# Nanobody substitutions against a putative PDDEXK endonuclease from Corynebacterium

Target, possibly one domain of the full protein: MPRNRRSAKQAGTRFERTTADYMRDVTGQPVDRLVKTGAKDRGDVGPFRNAQGDLVAVECKDTSRLELSQWIGEAHAEAVNYGAVTGIVVHKRKGFTAPGKQWVTMTLDDLLTIMGVRND

Starting nanobody (VHH, 118 residues): QVQLVESGGGLVQAGGSLRLSCVVSGSISNVYFLGWYRQAPGKQRELVAAIIEGDGIYYVDSVKGRFTISKDNAKKTVYLQMNSLKPEDTADYFCNLADEYNLRDNVWGQGTQVTVSS

This is the structural model for those sequences.
């Protein structure tokens, strides 16, 4: 019987790598898988900057079960630690393998902040 | 200007408990994120627990079931109740408060040392 934990770990690592590679290729930024130091402290891939040059923390999730509130909380806590303006979650979209077609979850405030369009 | 002052750290035996306090002073309009982080010697700072928008509570796996974050808005204080302490919990503990709209707009406290002896 294959071990689901081993397969899930390899799938998650692979998802991070493909996400980072795609972001690097499309944006020209030096996005890569981030070195883990025990606890989550900078997100899964980076560095990534918005048009204003602000860091954005990026989490990656390759799981079948959606945990949006938990994931956003993690991304925001990492953003605080990383010095990013906010954090987002890139996660697997069932039936799609292309990295540009995966889901991204963020709050509306996150979107407005990343776009640099807040006037408050 | 906002200032954060942590207290409650100290030396405690493994299995013991401590309650950390973080008192927030100054003018605060839109608090989104309140968190406790810790940094052991030679390690990067890591999340311990956070309250987001007052109702979302998050813990790193290593402290779930042992630590509890809470706040008292009237006292402008954030707490971290730490139970069943382990030597691995030894670190400087820092609180952080971040703006509702830009998490980079945040404030760190000076920290309070927790040492857990075996």
């Amino acid at each position: 019987m294959p071990r689901n934990r081993r397969s899930a770990k390899q799938a998650g690592t692979r998802f991070e790598r493909t996400t980072a590679d795609y972001m690097r290729d499309v944006t020209g930024q030096p996005v890569d898988r981030l070195v883990k130091t025990g606890a989550k402290d900078r997100g899964d891939v980076g560095p990534f900057r918005n048009a204003q040059g602000d860091l954005v923390a990026v989490e990656c999730k390759d799981t079948s079960r959606l945990e949006l509130s938990q994931w956003i909380g993690e991304a925001h806590a990492e953003a605080v630690n990383y010095g990013a303006v906010t954090g987002i979650v890139v996660h697997k979209r069932k039936g799609f393998t292309a990295p540009g077609k995966q889901w991204v979850t963020m709050t509306l405030d996150d979107l407005l902040t990343i776009m640099g369009v807040r006037n408050d | 200007q906002v200032q954060l002052v942590e207290s409650g750290g100290g030396l405690v035996q493994a299995g013991g408990s401590l309650r950390l306090s973080c008192v927030v002073s100054g003018s605060i309009s839109n608090v989104y994120f309140l968190g406790w982080y810790r940094q052991a010697p030679g390690k990067q700072r890591e999340l311990v627990a956070a309250i987001i928008e007052g109702d979302g509570i998050y813990y790193v796996d290593s402290v779930k079931g042992r630590f509890t974050i809470s706040k008292d808005n009237a006292k402008k204080t954030v707490y971290l109740q730490m139970n069943s302490l382990k030597p691995e919990d030894t670190a400087d503990y820092f609180c952080n408060l971040a703006d509702e709209y830009n998490l980079r707009d945040n404030v760190w406290g000076q920290g309070t040392q927790v040492t857990v002896s075996s």

Numbering runs sequentially along each chain and follows no antibody scheme. The site centred on a helical stretch of the target from S69 to N81, the loop from G83 to T86, and nearby D54, D109, T113 and R118. In the starting complex, the nanobody's CDR1, CDR2 and framework lay along the helix, while CDR3 reached across to the loop and its neighbours.

All structures and binding changes here were predicted by computer, and none was measured in the lab. Each mutant was built from and compared with the working design, meaning the best one up to that point.

## N106D

N106D in CDR3 ranked far worse than the starting design. The binder's N106 had only grazed target V80, and with aspartate there the complex could not be modelled reliably. The two side chains are nearly the same shape, so the new negative charge may have been unwelcome near a hydrophobic residue, or may have disturbed CDR3. Such a faint contact did not explain so large a drop, and asparagine stayed.

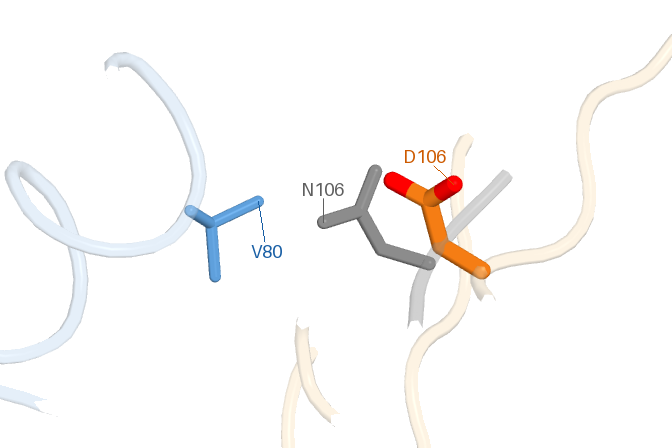
N106D beside target V80, with the old side chain in gray, the new one in orange and the target's residues in blue. Dashes in these pictures mark polar contacts in a single prediction; the description keeps to bonds found in a majority of the models.

## L103R

With L103R, also in CDR3, the mutant ranked far worse and was discarded. The binder's L103 had nestled against target H76, V80 and T86, while its backbone hydrogen-bonded to that of target V85. Arginine left no dependable binding mode to inspect. A long, charged side chain is costly to bury, and probably suited this spot much less than a compact hydrocarbon did.

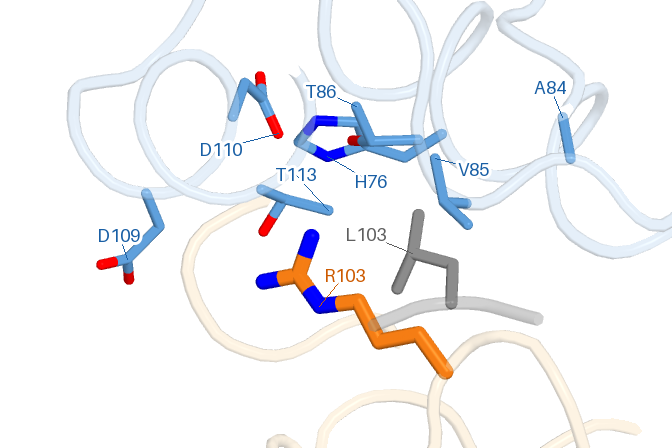
L103R with target H76, A84, V85, T86, D109, D110 and T113.

## F33M and E100S

The pair F33M and E100S ranked better and became the working design. In CDR1, phenylalanine had rested on target A77 and V80, and the more flexible methionine kept both and reached H76 too. In CDR3, glutamate had sat close to the like-charged target D109, whereas serine made no lasting contact.

A closer fit to the helix and relief of charge repulsion were both plausible, but their shares could not be separated. The gain came even though binder Y58 and Y101 lost hydrogen bonds to target S69 and T113, respectively, and binder N96 eased away from target V80.

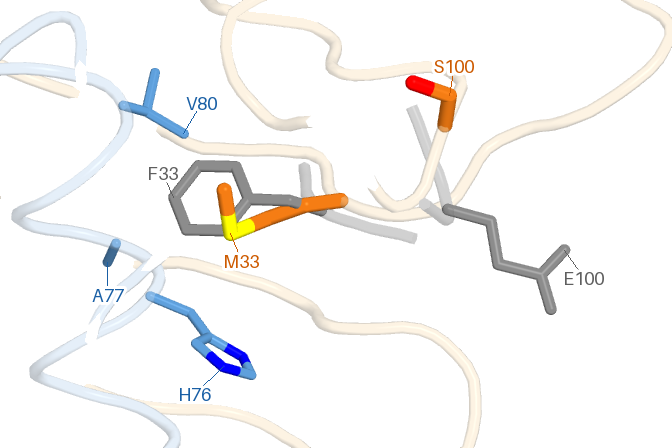
F33M and E100S, with target H76, A77 and V80.

## Y32I and Y101N

Combining Y32I in CDR1 with Y101N in CDR3 gave a mutant that ranked far worse. The binder's Y32 had hydrogen-bonded to target H76, and its Y101 had lain against target D109 and R118. Isoleucine has no polar side-chain group, and asparagine offers much less surface than tyrosine. Either could have left the predicted placement as uncertain as it was, and both tyrosines were retained.

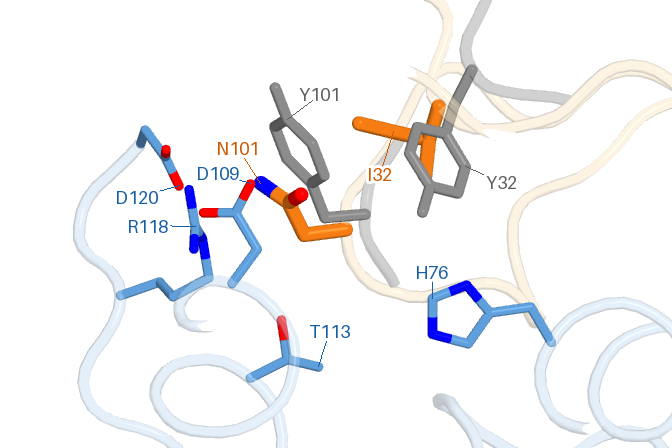
Y32I and Y101N with target H76, D109, T113, R118 and D120.

## G56I

G56I in CDR2 ranked better and was carried forward. Glycine had made no consistent contact, but isoleucine settled against target S69. Next door, the backbone of binder I57 gained a hydrogen bond to target Q70, while binder Y58 gave up its contact with that residue. The added side chain probably filled empty space at this end of the helix, and may also have steadied the loop by replacing a flexible glycine.

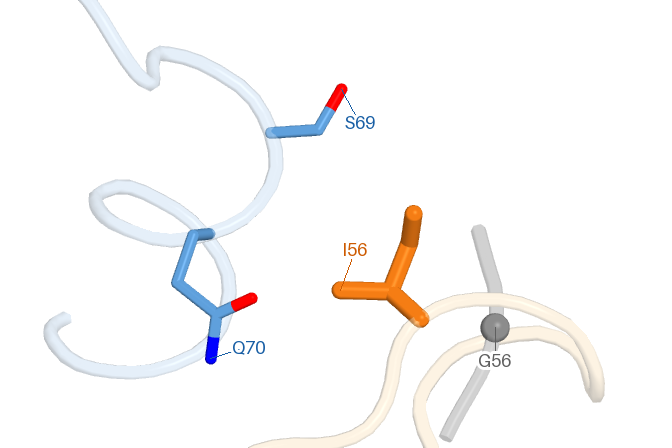
G56I beside target S69 and Q70.

## N30S, D55G, A98V and D99P

Together, N30S, D55G, A98V and D99P ranked better, and all four entered the working design. Binder positions 30 (CDR1), 55 (CDR2) and 99 (CDR3) had no persistent target contact before or after, and V98 in CDR3 only brushed target V80, as alanine had. Binder M33 even lost its contact with V80, and L103 its backbone hydrogen bond to target V85.

The contacts therefore did not explain the gain. Removing two aspartates may have helped near a site with several acidic residues, or glycine and proline may have favored useful loop shapes. No substitution could be credited individually.

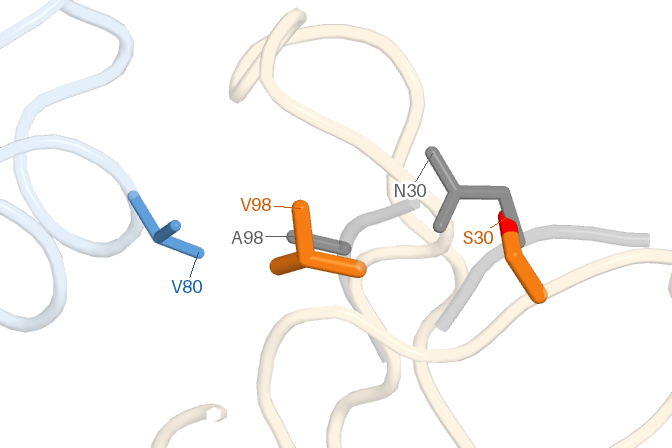
A98V and N30S, with target V80.

## Y32R and Y101L

The mutant carrying Y32R and Y101L ranked far worse and was dropped. The binder's Y32 had both leaned on and hydrogen-bonded to target H76, which arginine hardly reached. In the working design, Y101 touched target D109 and R118 and hydrogen-bonded to R118 and D120, but leucine kept only the D109 contact. Both changes removed a ring with a polar tip, and a new contact between binder N106 and target V80 apparently could not compensate.

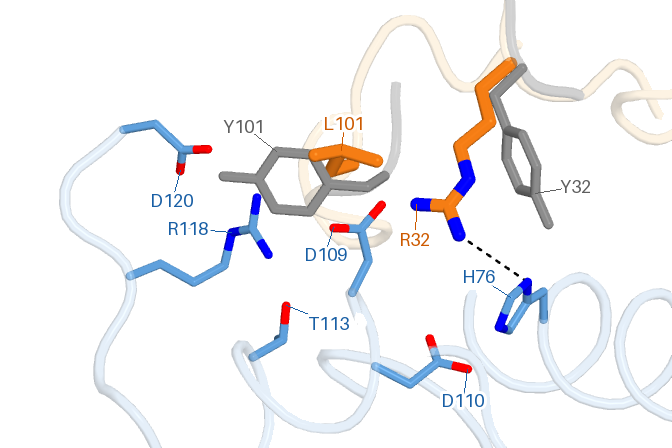
Y32R and Y101L with target H76, D109, D110, T113, R118 and D120.

## Y32H, A50L, Y101D and R104K

This set, Y32H, A50L, Y101D and R104K, ranked worse. Histidine kept the hydrogen bond to target H76 but not the close packing, and aspartate at 101 retained just a glancing contact with target R118. The binder's R104 had formed a salt bridge with target D54, rested on V85 and hydrogen-bonded to the G83 backbone. Lysine did none of this and only skimmed target D120, which suggested that arginine's flat, hydrogen-bonding head offered more than charge.

On the other side, leucine at 50 in CDR2 pressed more fully on target A77 than alanine had. Binder M33, Y58 and L103 also gained contacts, though I57 lost its bond to target Q70. Any benefit from A50L was hidden by the rest, and none of the four was kept.

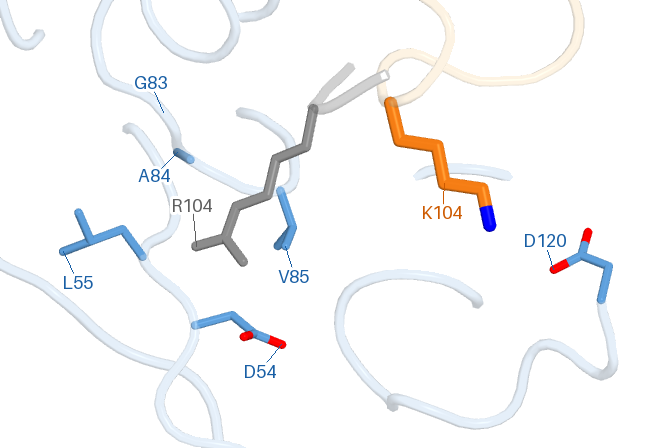
R104K with target D54, L55, G83, A84, V85 and D120.

## M33Q, Y101E, L103Y and R104Y

Introducing M33Q, Y101E, L103Y and R104Y made the design rank far worse, with no trustworthy model of the complex. The changes put a polar amide where methionine had met target H76 and A77, an acid near target D109 and D120, and a bulky ring in leucine's place against target H76 and T86. They also removed the positive partner of target D54. Any of these could have contributed, and the set was rejected.

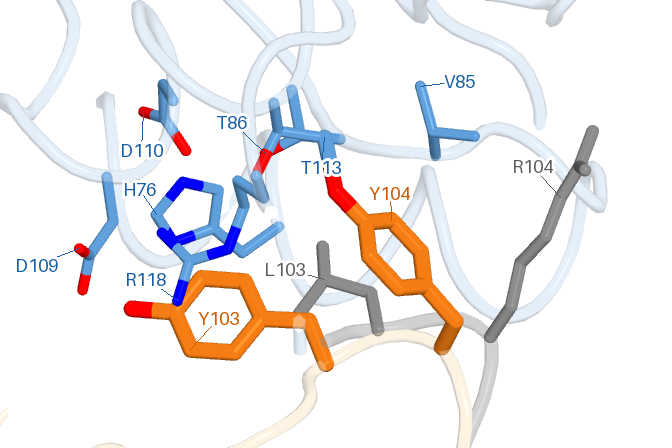
R104Y and L103Y with target H76, V85, T86, D109, D110, T113 and R118.

## Y58S and N96Y

Y58S in CDR2 plus N96Y in CDR3 ranked far worse and was not adopted. The binder's Y58 had lain along target E74, which the short serine scarcely touched. Tyrosine at 96 made fuller contact with target V80 than asparagine had. In the framework, Y37 gained a hydrogen bond to the backbone of target N81, while R45 lost one to that residue. Lost cover over E74 or crowding by the new ring may have been responsible, and more contact with V80 did not rescue the pair.

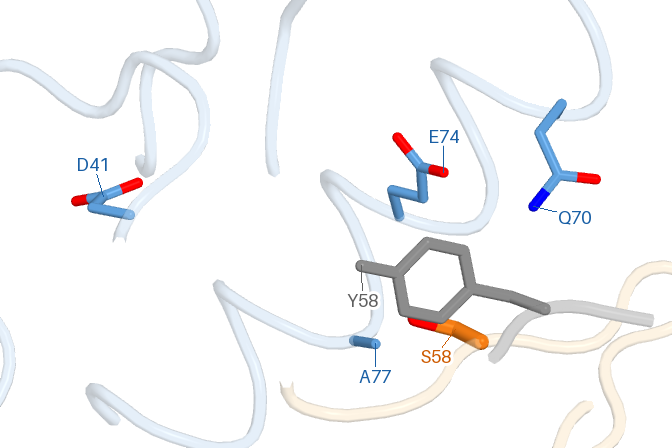
Y58S with target D41, Q70, E74 and A77.

## M33F and G55D

Restoring two starting residues through M33F and G55D ranked far worse, and no convincing complex emerged. The binder's M33 had fitted against target H76 and A77, while G55 had no regular contact. Since phenylalanine and aspartate had both been accommodated at the start, their effect seemed to depend on the substitutions made since. The contacts could not say which reversal mattered, and M33 and G55 remained.

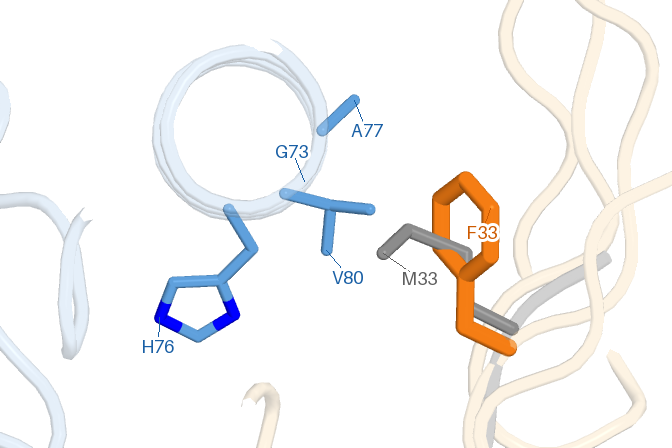
M33F with target G73, H76, A77 and V80.

## I56T

I56T ranked about the same, so the working design kept isoleucine. Both side chains sat against target S69 and Q70, and with threonine, binder Y58 gained a hydrogen bond to target E74. Threonine and isoleucine both branch at the beta carbon, so modest bulk near the backbone may have mattered more here than hydrophobicity.

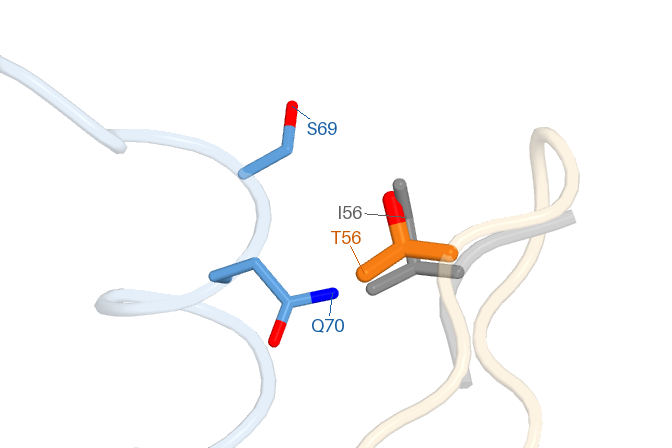
I56T beside target S69 and Q70.

## Y32F

On its own, Y32F ranked far worse and was set aside. Tyrosine had packed against target H76 and hydrogen-bonded to it, whereas the phenylalanine mutant could not be placed with any certainty. Only the hydroxyl had been removed, which pointed to that group, probably through its bond to H76, as important. It also meant that losing Y32 might have been enough to hurt the earlier combinations.

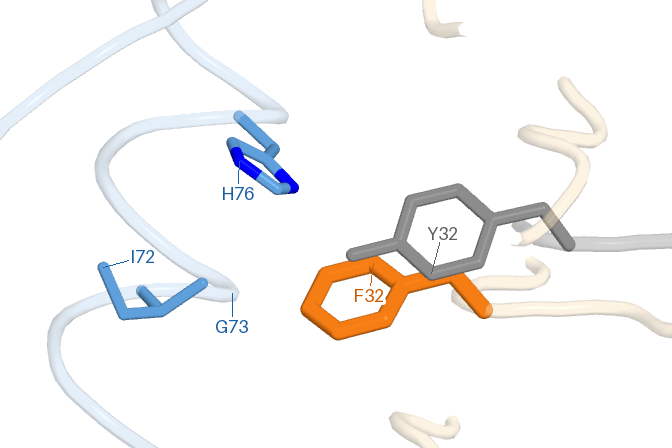
Y32F with target I72, G73 and H76.

## Y32N and I56L

Pairing Y32N with I56L ranked far worse, leaving the working design unchanged. Asparagine still hydrogen-bonded to target H76 but lacked tyrosine's packing, and leucine touched target S69 but no longer Q70. Binder M33 lost contact with H76, I57 its bond to Q70, and Y101 its contact with target D109, while V98 moved closer to target V80. As with histidine, a hydrogen bond from position 32 did not preserve the ranking, although I56L may have shared the blame.

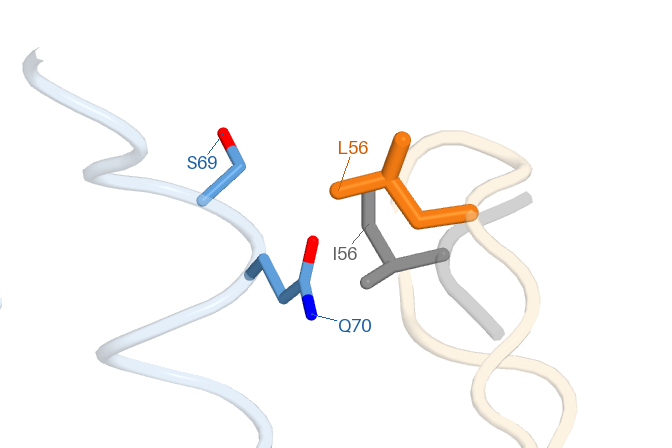
I56L beside target S69 and Q70.

## Y32G, M33Y, I56Y and Y58R

With Y32G, M33Y, I56Y and Y58R, the nanobody ranked far worse and had no well-defined position on the target. Glycine removed the side chain that had held target H76, and the new tyrosines may have crowded H76 and A77 on one side and S69 and Q70 on the other. Arginine at 58 could in principle have paired with target E74, but nothing here demonstrated that. None was carried forward.

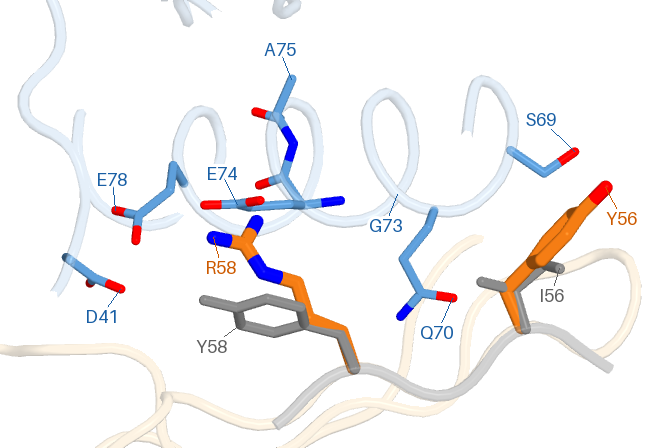
Y58R and I56Y, laid onto the earlier design's pose, with target D41, S69, Q70, G73, E74, A75 and E78.

## Y32D, Y58I, L103W and R104I

The combination of Y32D, Y58I, L103W and R104I ranked far worse and was also left behind. It removed the tyrosines facing target H76 and E74, put a much larger side chain against H76 and T86, and eliminated the salt bridge partner of target D54. The predicted complex was too uncertain to apportion the damage.

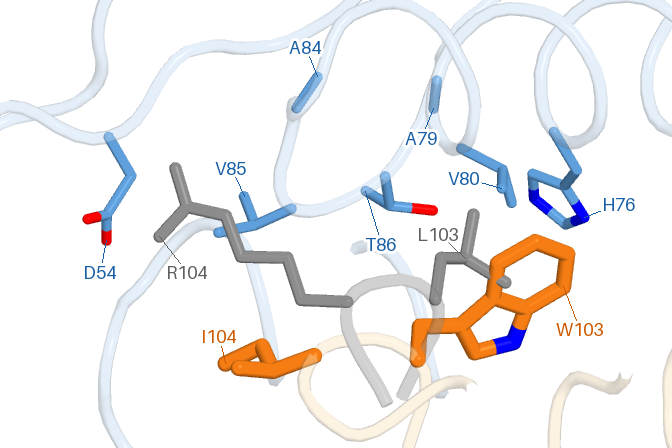
L103W and R104I with target D54, H76, A79, V80, A84, V85 and T86.

## The final design and what the target wants

The best design carried N30S, F33M, D55G, G56I, A98V, D99P and E100S. It ranked far better than the start, and its interface was predicted with confidence.

Final sequence: QVQLVESGGGLVQAGGSLRLSCVVSGSISSVYMLGWYRQAPGKQRELVAAIIEGGIIYYVDSVKGRFTISKDNAKKTVYLQMNSLKPEDTADYFCNLVPSYNLRDNVWGQGTQVTVSS

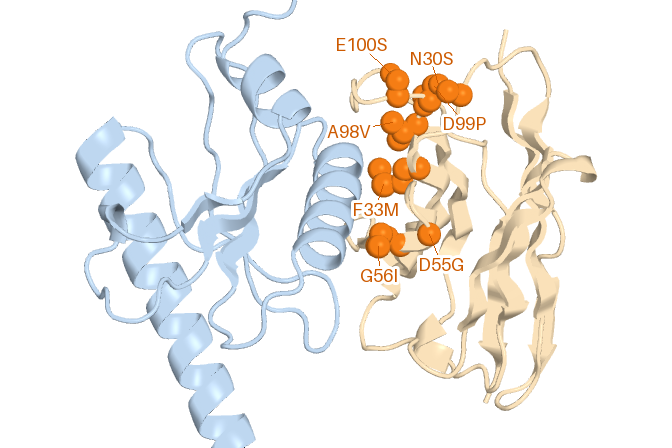
The whole final complex, with the target in pale blue, the binder in pale orange and the side chains that differ from the start as orange spheres.

The predictions favored a binder that surrounded target H76, with tyrosine at 32 to pack and hydrogen-bond, leucine at 103 and methionine at 33. Single substitutions supported the first two most directly. At target S69 and Q70, they favored a beta-branched residue at binder position 56, either isoleucine or threonine. Framework Y37, R45 and L47 held target A77, E78 and N81, and CDR2 I52 covered G73, though these were never varied.

The modelled interface also relied on binder Y58 against target E74, Y101 against D109, R118 and D120, and R104 for the D54 salt bridge. These were only changed in combinations, so the case for each was less direct. The better-ranked designs shed acidic residues at binder positions 55, 99 and 100, again alongside other changes. Overall, the predictions favored keeping those three neutral and avoiding aspartate at 106, arginine at 103 and any of the tested replacements for Y32, even phenylalanine.